The surface we are looking at belongs to Ribonuclease 3 of Arabidopsis thaliana. Helices, strands and loops come together here in a patch of histidines and aromatic rings, interspersed with charged side chains.

Here is the target: QDFDFFYFVLQWPGAYCDSRHSCCYPQTGKPAADFGIHGLWPNYKTGGWPQNCNPDSRFDDLRVSDLMSDLQREWPTLSCPSNDGMKFWTHEWEKHGTCAESELDQHDYFEAGLKLKQKANLLHALTNAGIKPDDKFYEMKDIENTIKQVVGFAPGIECNKDSSHNSQLYQIYLCVDTSASKFINCPVMPHGRCDSRVQFPKF

And here is our starting minibinder, 65 residues long: MEKMTFEEALEYLAEKFGKSPEEVERLFRQNPKYLARLMEILANQQDPDEDEFEISQLFYELLEQ

Modelled complex:
Amino acid sequence: QDFDFFYFVLQWPGAYCDSRHSCCYPQTGKPAADFGIHGLWPNYKTGGWPQNCNPDSRFDDLRVSDLMSDLQREWPTLSCPSNDGMKFWTHEWEKHGTCAESELDQHDYFEAGLKLKQKANLLHALTNAGIKPDDKFYEMKDIENTIKQVVGFAPGIECNKDSSHNSQLYQIYLCVDTSASKFINCPVMPHGRCDSRVQFPKF
Amino acid sequence: MEKMTFEEALEYLAEKFGKSPEEVERLFRQNPKYLARLMEILANQQDPDEDEFEISQLFYELLEQ
Repeated sequence: QDFDFFYFVLQWPGAYCDSRHSCCYPQTGKPAADFGIHGLWPNYKTGGWPQNCNPDSRFDDLRVSDLMSDLQREWPTLSCPSNDGMKFWTHEWEKHGTCAESELDQHDYFEAGLKLKQKANLLHALTNAGIKPDDKFYEMKDIENTIKQVVGFAPGIECNKDSSHNSQLYQIYLCVDTSASKFINCPVMPHGRCDSRVQFPKF
Repeated sequence: MEKMTFEEALEYLAEKFGKSPEEVERLFRQNPKYLARLMEILANQQDPDEDEFEISQLFYELLEQ
């Protein structure tokens, strides 16, 4: 076993697209107004992370052909120019997925991300708690507590800035065991600062 | 997708960690191993929000040593 846990990383597309990044919709169209999967990233409990662990293990879309519709919906890229997602999934497999290849082959790696997303319906949970993507500001503690109640463990939260320099909810990190099936306490939290109140931007 | 410059990386980390860009630069320059790693990340940028995550975790490790 060459890693200790995964970060399962979800991205709010509204915070990606109103920030300094150029934002383009996939060829399949504007993604749903929902968190998308960014990645499933092997990490060490001592800090640091592996990457590019098997240069001969290339992404092969035939191995995930049964998952492709789900990947386009749940694991979209907003990179420019607009594209079909293949470069993004190639990057995610070759940099990150190969480092979990002792546990998950390519199909199971992407399938695990899709299953984890089904278990962590964070937008529904936040909306039920009155925390909505409506450009209003919310207490970071309320966001953290709502996610903890649904997932069972404290999330890591990453904020970014919109063009007016408002701090906003951007990426959510959930820690996952090496089988990629269960949420766990984060052995290492992602670090950085969010303001005590953050915008939840529309998408 | 625009690549982050060294100066932009310092500004990003300064804002994220509540420090000045000058202090962030000083800390990296006092730690050549970490500075070399930062320069490697910046030279190989392919995914800007992942690159931002990586430089954040690198700087956190620098602060914790």

The binder's first helix lies against target residues R20, E158, K161 and R193. Its fourth helix and the preceding loop cover the target's H38, W41, W49, H91 and K95. Every complex we discuss is a model, and every binding outcome a prediction rather than a measurement.

Each trial makes replacements in the best binder so far, which we call the reference.

## Trial 1

We begin with E15R, P48S and E54Q. E15 forms a salt bridge with target K161, P48 rests on target H21, and E54 lies against target W49 while pairing with K95.

Computed binding goes down. R15 sits near the target's positive R20, S48 only grazes H21, and Q54 keeps a hydrogen bond to K95. Trading two salt bridges for a possible repulsion probably accounts for the loss.

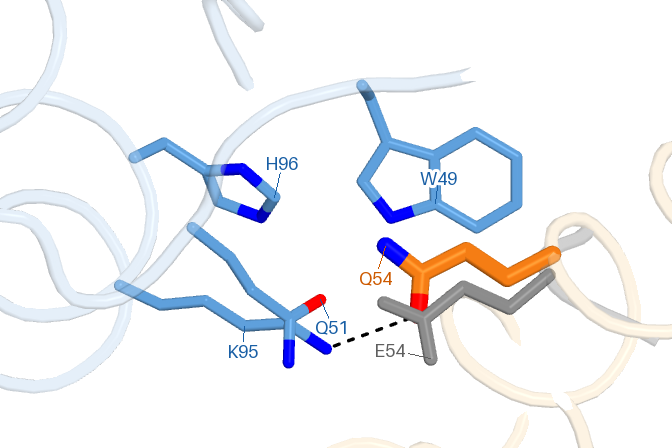
E54Q beside target W49 and K95, with the old side chain gray, the new one orange and target residues blue. Only one of the repeated predictions is pictured each time, with dashes for its possible hydrogen bonds; the text counts only contacts that most of the models share.

## Trial 2

Next come E50Q, E54D and Q57W. E50 lies against the target's W41, hydrogen-bonds to its H91 and H96, and shares its K95 with binder E54. Q57 touches target W49 and the H191 backbone.

The predicted loss is large. The binder cannot be placed reliably, so we have no new contacts to read. Neutralizing one acid and shortening the other may undo the pairing with K95.

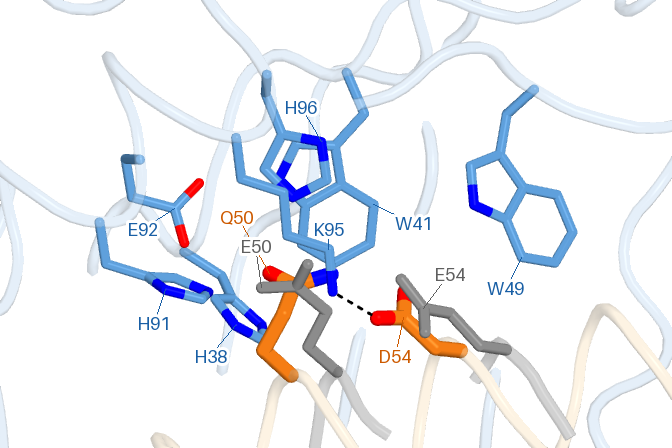
E50Q and E54D among target W41, W49, H91, K95 and H96.

## Trial 3

Now consider Q45E and P48Q. Q45, in the binder's loop, has no lasting partner, while P48 meets target H21 from the start of helix 4.

Computed binding is essentially unchanged, and we keep the reference. E45 and Q48 merely brush target H91 and R20 respectively, presumably too lightly to matter.

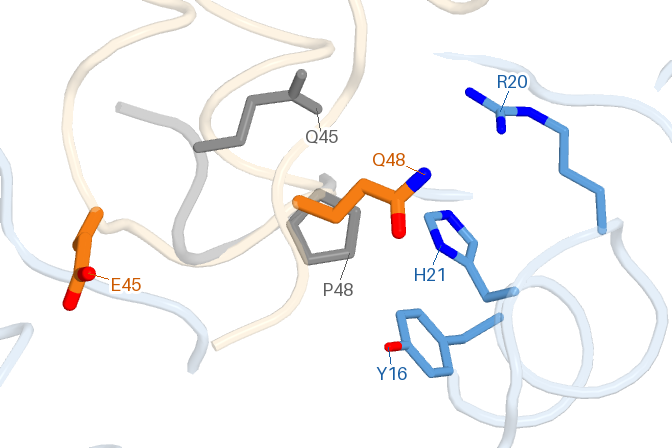
P48Q and Q45E, with target Y16, R20 and H21.

## Trial 4

This trial combines L35Q, E50Y and E61Q. L35, in helix 3, makes no regular contact with the target. E50 engages the target's H91, K95 and H96, and E61 hydrogen-bonds to its G48 backbone.

The combination is computed to be unfavorable, and no dependable arrangement emerges. A bulky, neutral tyrosine may be a poor substitute for the acid, although losing the leucine could also disturb the binder's fold.

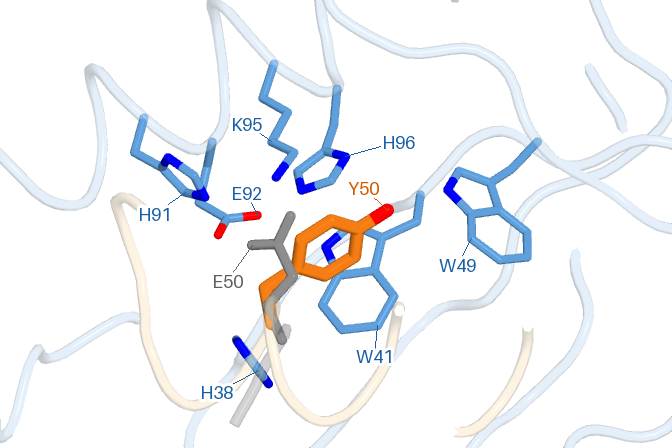
E50Y with target W41, H91, K95 and H96.

## Trial 5

Here we pair E54Q with Y60R. E54 contacts target W49 and K95, and Y60 leans on target H191.

The modelled interface deteriorates. R60 still touches H191, and Q54 holds K95 through a hydrogen bond instead of a salt bridge. The missing charge may be responsible, though the arginine could contribute.

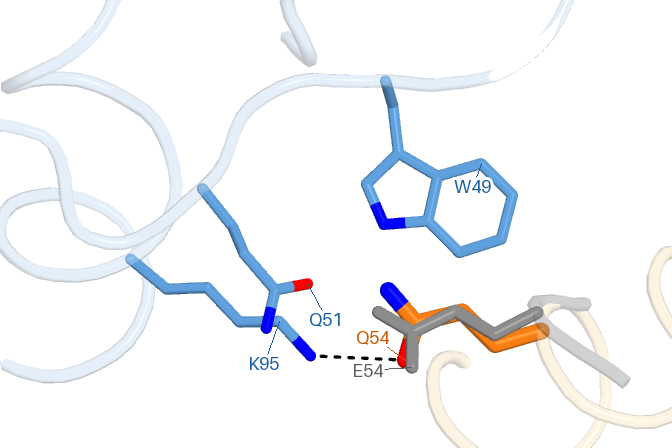
E54Q near target W49, Q51 and K95.

## Trial 6

E50L, E54Q and Q57E all fall in helix 4. The two original glutamates pair with target K95, and Q57 bonds to the backbone of target H191.

Computed binding drops sharply, leaving no trustworthy placement. Leucine can neither pair with lysine nor hydrogen-bond to the target's histidines, which is one plausible cause.

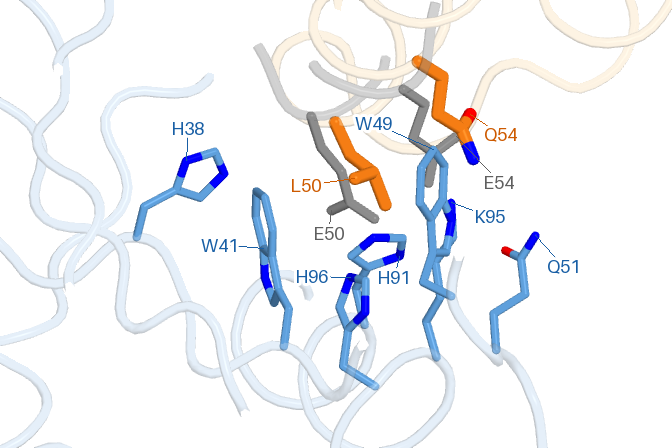
E50L and E54Q amid target W41, W49, H91 and K95.

## Trial 7

What about E50Q with Q57Y? These alter the binder's links to the target's histidine and lysine cluster and to its H191 backbone, while leaving binder E54 in place.

We get a large predicted loss, with the binder's position unresolved. Keeping E54 is apparently insufficient. Suspicion falls on the charge at position 50, but the ring at 57 may also fit badly.

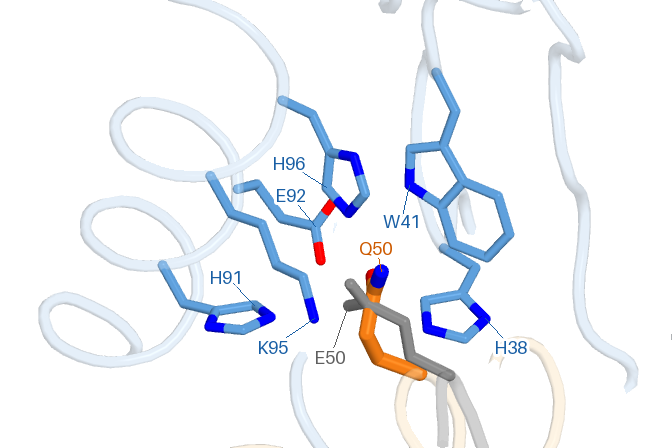
E50Q with target H91, E92, K95 and H96.

## Trial 8

We turn to K16Y, Q30N and Q46E. K16 forms a salt bridge with the target's E158 and touches its G192 and R193. Q30, in helix 2, has no stable target partner, and Q46 hydrogen-bonds to target H91.

This is a predicted gain, and all three replacements enter the reference. The binder's new Y16 lies along G192 and R193, bonding to the target backbone at H191 and R193. E46 keeps the bond to H91 and now presses against it too. Either closer fit could explain the gain.

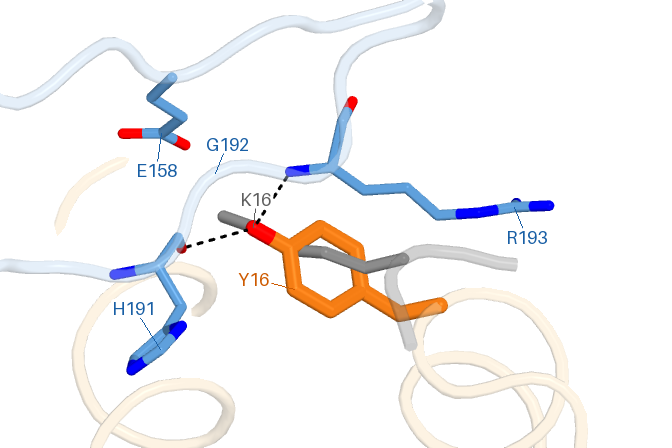
K16Y beside target E158, H191, G192 and R193.

## Trial 9

The next replacements are E15S and A49's introduction through D49A. In this reference, the backbone of E15 bonds to target R193. D49 hydrogen-bonds to the target's Q11 and Y170 and sits against its Y16 and H38.

The modelled interface improves, so we carry both forward. Yet S15 hardly reaches R193, and A49 simply rests on Y170. The contacts do not explain this result. Perhaps stripping water from the aspartate costs more than its hydrogen bonds repay.

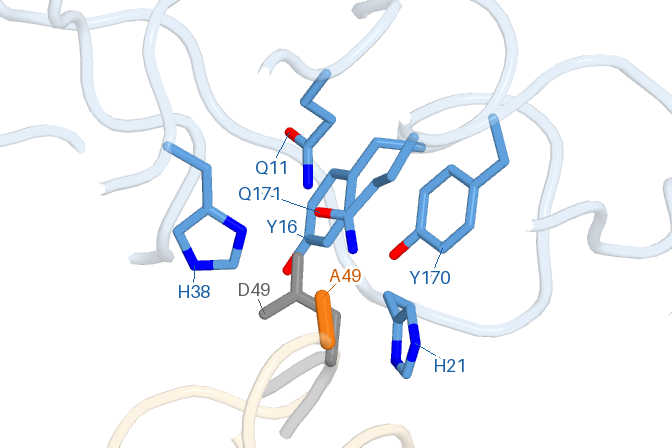
D49A among target Q11, Y16, H38 and Y170.

## Trial 10

Y16Q and Y60E replace two binder tyrosines. The first lies along target G192 and R193, and the second touches and hydrogen-bonds to target H191.

Computed binding goes up, and this becomes the reference. Q16 bonds to the backbone of target C159, while E60 stays against H191 and adds a salt bridge to R193. An acid plausibly suits this basic loop, though the two replacements cannot be credited separately.

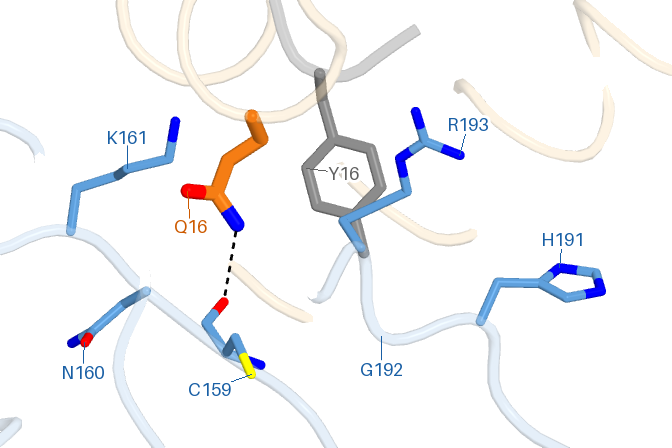
Y16Q with target C159, K161, G192 and R193.

## Trial 11

Now we make Q16Y, D47F and E60Y. Q16 bonds to target C159, and E60 pairs with target R193. D47, in the loop, hydrogen-bonds to the target's H38 and touches its H91, close to its acidic E92.

The set is computed to be strongly unfavorable. F47 settles against target F88 and H91, and the tyrosines return to the target loop around H191. However, the H38 bond, the R193 salt bridge and binder E46's hold on H91 disappear. Aromatic contact seems a poor exchange for these polar links.

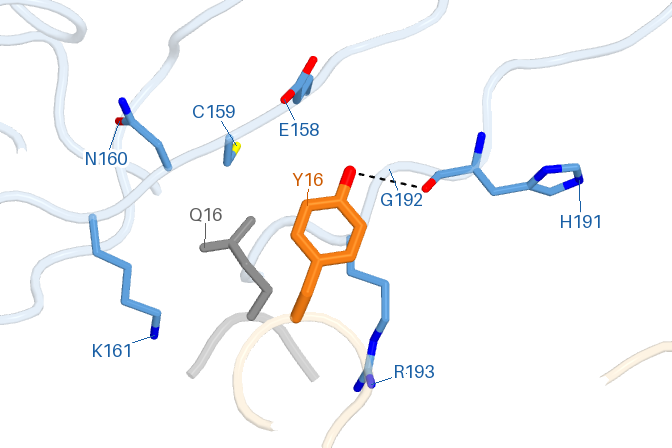
Q16Y near target C159, H191, G192 and R193.

## Trial 12

Take Q45E, E52D and Q57E. Q45 has no consistent partner, E52 hydrogen-bonds to target H21, and Q57 meets target P190 and the H191 backbone.

The predicted loss is large, and the binder sits differently. E45, D52 and E57 form salt bridges with target R193, K95 and K87 respectively. These new pairs apparently cannot make up for abandoning the earlier arrangement.

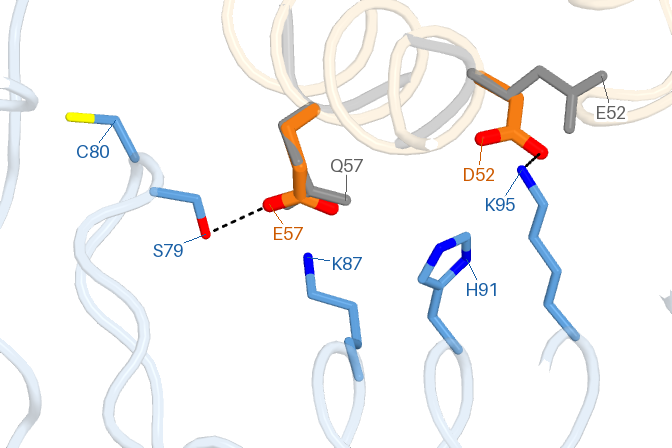
Q57E and E52D with target S79, K87 and K95, the old binder superimposed on the new pose.

## Trial 13

In helix 1 we try E8Y and F17G. E8 makes a salt bridge with target R20, and F17 lies against target R193.

Computed binding goes down. Y8 touches and hydrogen-bonds to R20 but lacks the charge, and G17 scarcely reaches R193. Both contacts are probably poorer, and glycine may also loosen the helix.

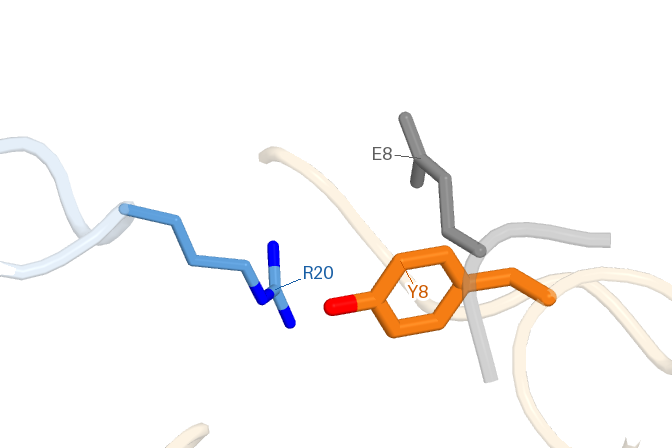
E8Y beside target R20.

## Trial 14

Our next pair is E40D and P48Q. E40, in helix 3, has no persistent target contact, and P48 just skims the target's Y16 and H21.

The prediction is about level, so the reference stays. D40 remains unengaged, while Q48 bonds to target Y16 and rests on H21. Elsewhere, binder Q16 loses its C159 bond and E60 its salt bridge, so the effects may cancel.

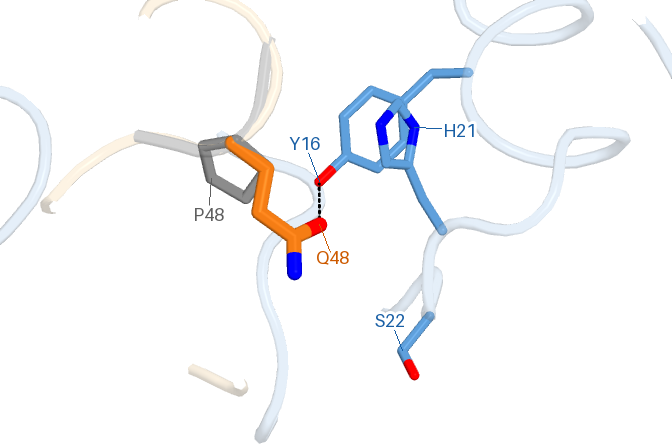
P48Q with target Y16, H21 and S22.

## Trial 15

This time P48Q comes with E60Y. The proline lightly touches target Y16 and H21, and the glutamate engages target H191 and R193.

The modelled interface deteriorates. Q48 makes the same contacts as in the previous trial, and Y60 keeps only H191. The comparison points to glutamate as the better residue at 60, although the salt bridge may not be the whole reason, since trial 14 loses it without a net cost.

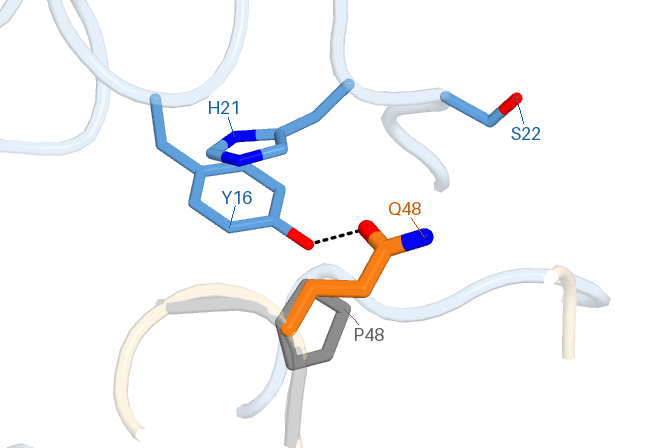
P48Q alongside target Y16, H21 and S22.

## Trial 16

Consider F17K and E54V. F17 rests on target R193, and E54 spans target W49 and K95.

Computed binding falls steeply. K17 makes little contact with R193, and V54 retains W49 but cannot pair with K95. A lysine is probably unwelcome beside arginine, and valine both lacks the charge and tends to suit helices poorly.

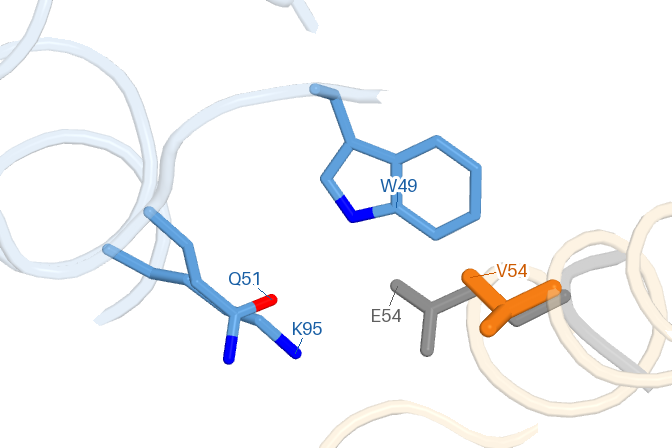
E54V near target W49, Q51 and K95.

## Trial 17

S15E and Q16Y change neighbors in helix 1. The backbone of S15 bonds to target K161, and the side chain of Q16 to the backbone of target C159.

The result is a predicted loss. E15 touches K161 without a salt bridge, binder Y16 returns to target G192 and R193, and binder E60 no longer pairs with R193. Tyrosine is part of the gain in trial 8, so context may matter: here it could compete with E60 for the same arginine.

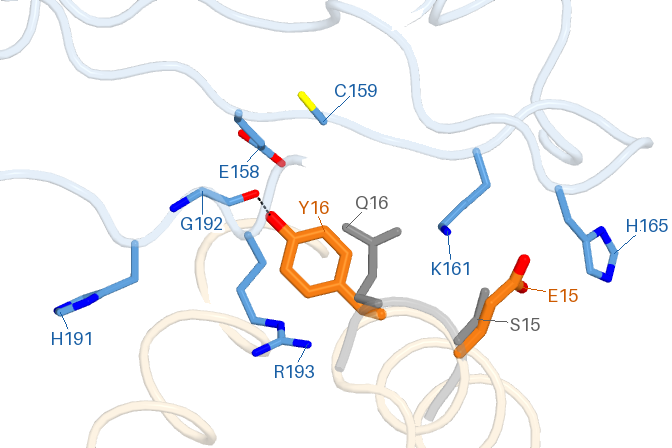
Q16Y and S15E among target C159, K161, G192 and R193.

## Trial 18

Here the replacements are E46Q, A49D and E50Y. E46 bonds to target H91, A49 sits lightly by target Q11, H38 and Y170, and E50 engages target H91, K95 and H96.

The modelled interface deteriorates badly, and no reliable placement is found. Larger side chains at 49 and 50 may crowd the site while removing the glutamate's interactions.

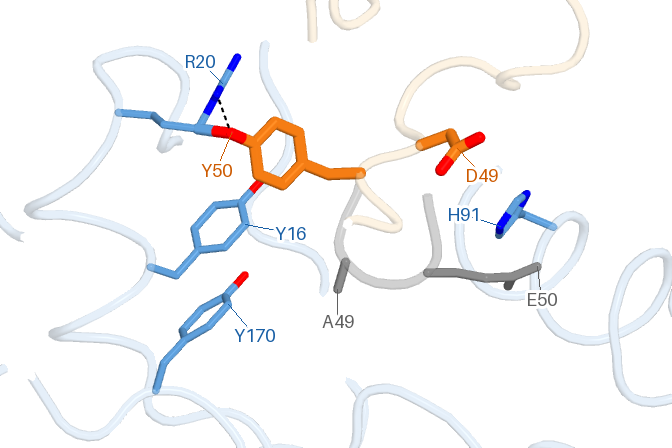
E50Y and A49D with target Y16, R20, H91 and Y170, the old binder superimposed on the new pose.

## What this surface asks for

The best design is the reference from trial 10, with computed binding far above that of the start. It carries E15S, K16Q, Q30N, Q46E, D49A and Y60E.

Its sequence is: MEKMTFEEALEYLASQFGKSPEEVERLFRNNPKYLARLMEILANQEDPAEDEFEISQLFEELLEQ

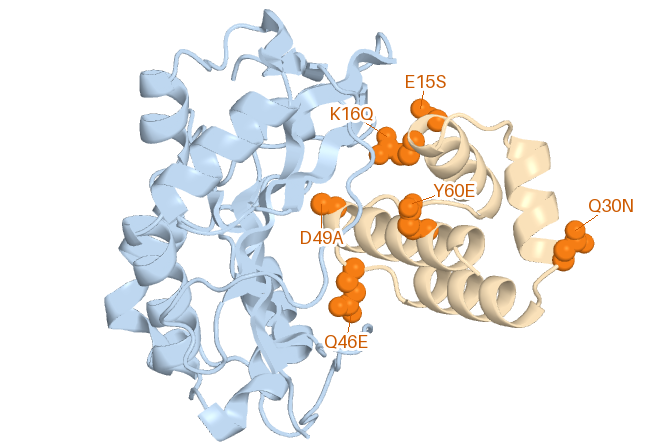
The final complex, with the target pale blue, the binder pale orange and side chains that differ from the start as orange spheres.

The predictions favor acids placed against the target's histidines and basic residues. At the center, binder E50 meets H91, K95 and H96, and binder E54 also pairs with K95. Every trial replacing either brings a predicted loss, although neither is changed alone. Around them, binder E46 and D47 engage target H91 and H38, while E8, E52 and E60 reach target R20, H21 and R193 respectively.

The favored binder also has small residues at 15 and 49, glutamines at 16 and 57 that bond to the target backbone, and a phenylalanine at 17 against target R193. Its F53 lies against target W41 and Y173, but is never varied.

The predictions argue against neutralizing the central glutamates, putting aromatic rings at 47, 50 or 57, or removing the ring at 17. They also discourage adding acids indiscriminately: on this surface, a negative charge appears to help where it reaches a partner without displacing the rest of the binder.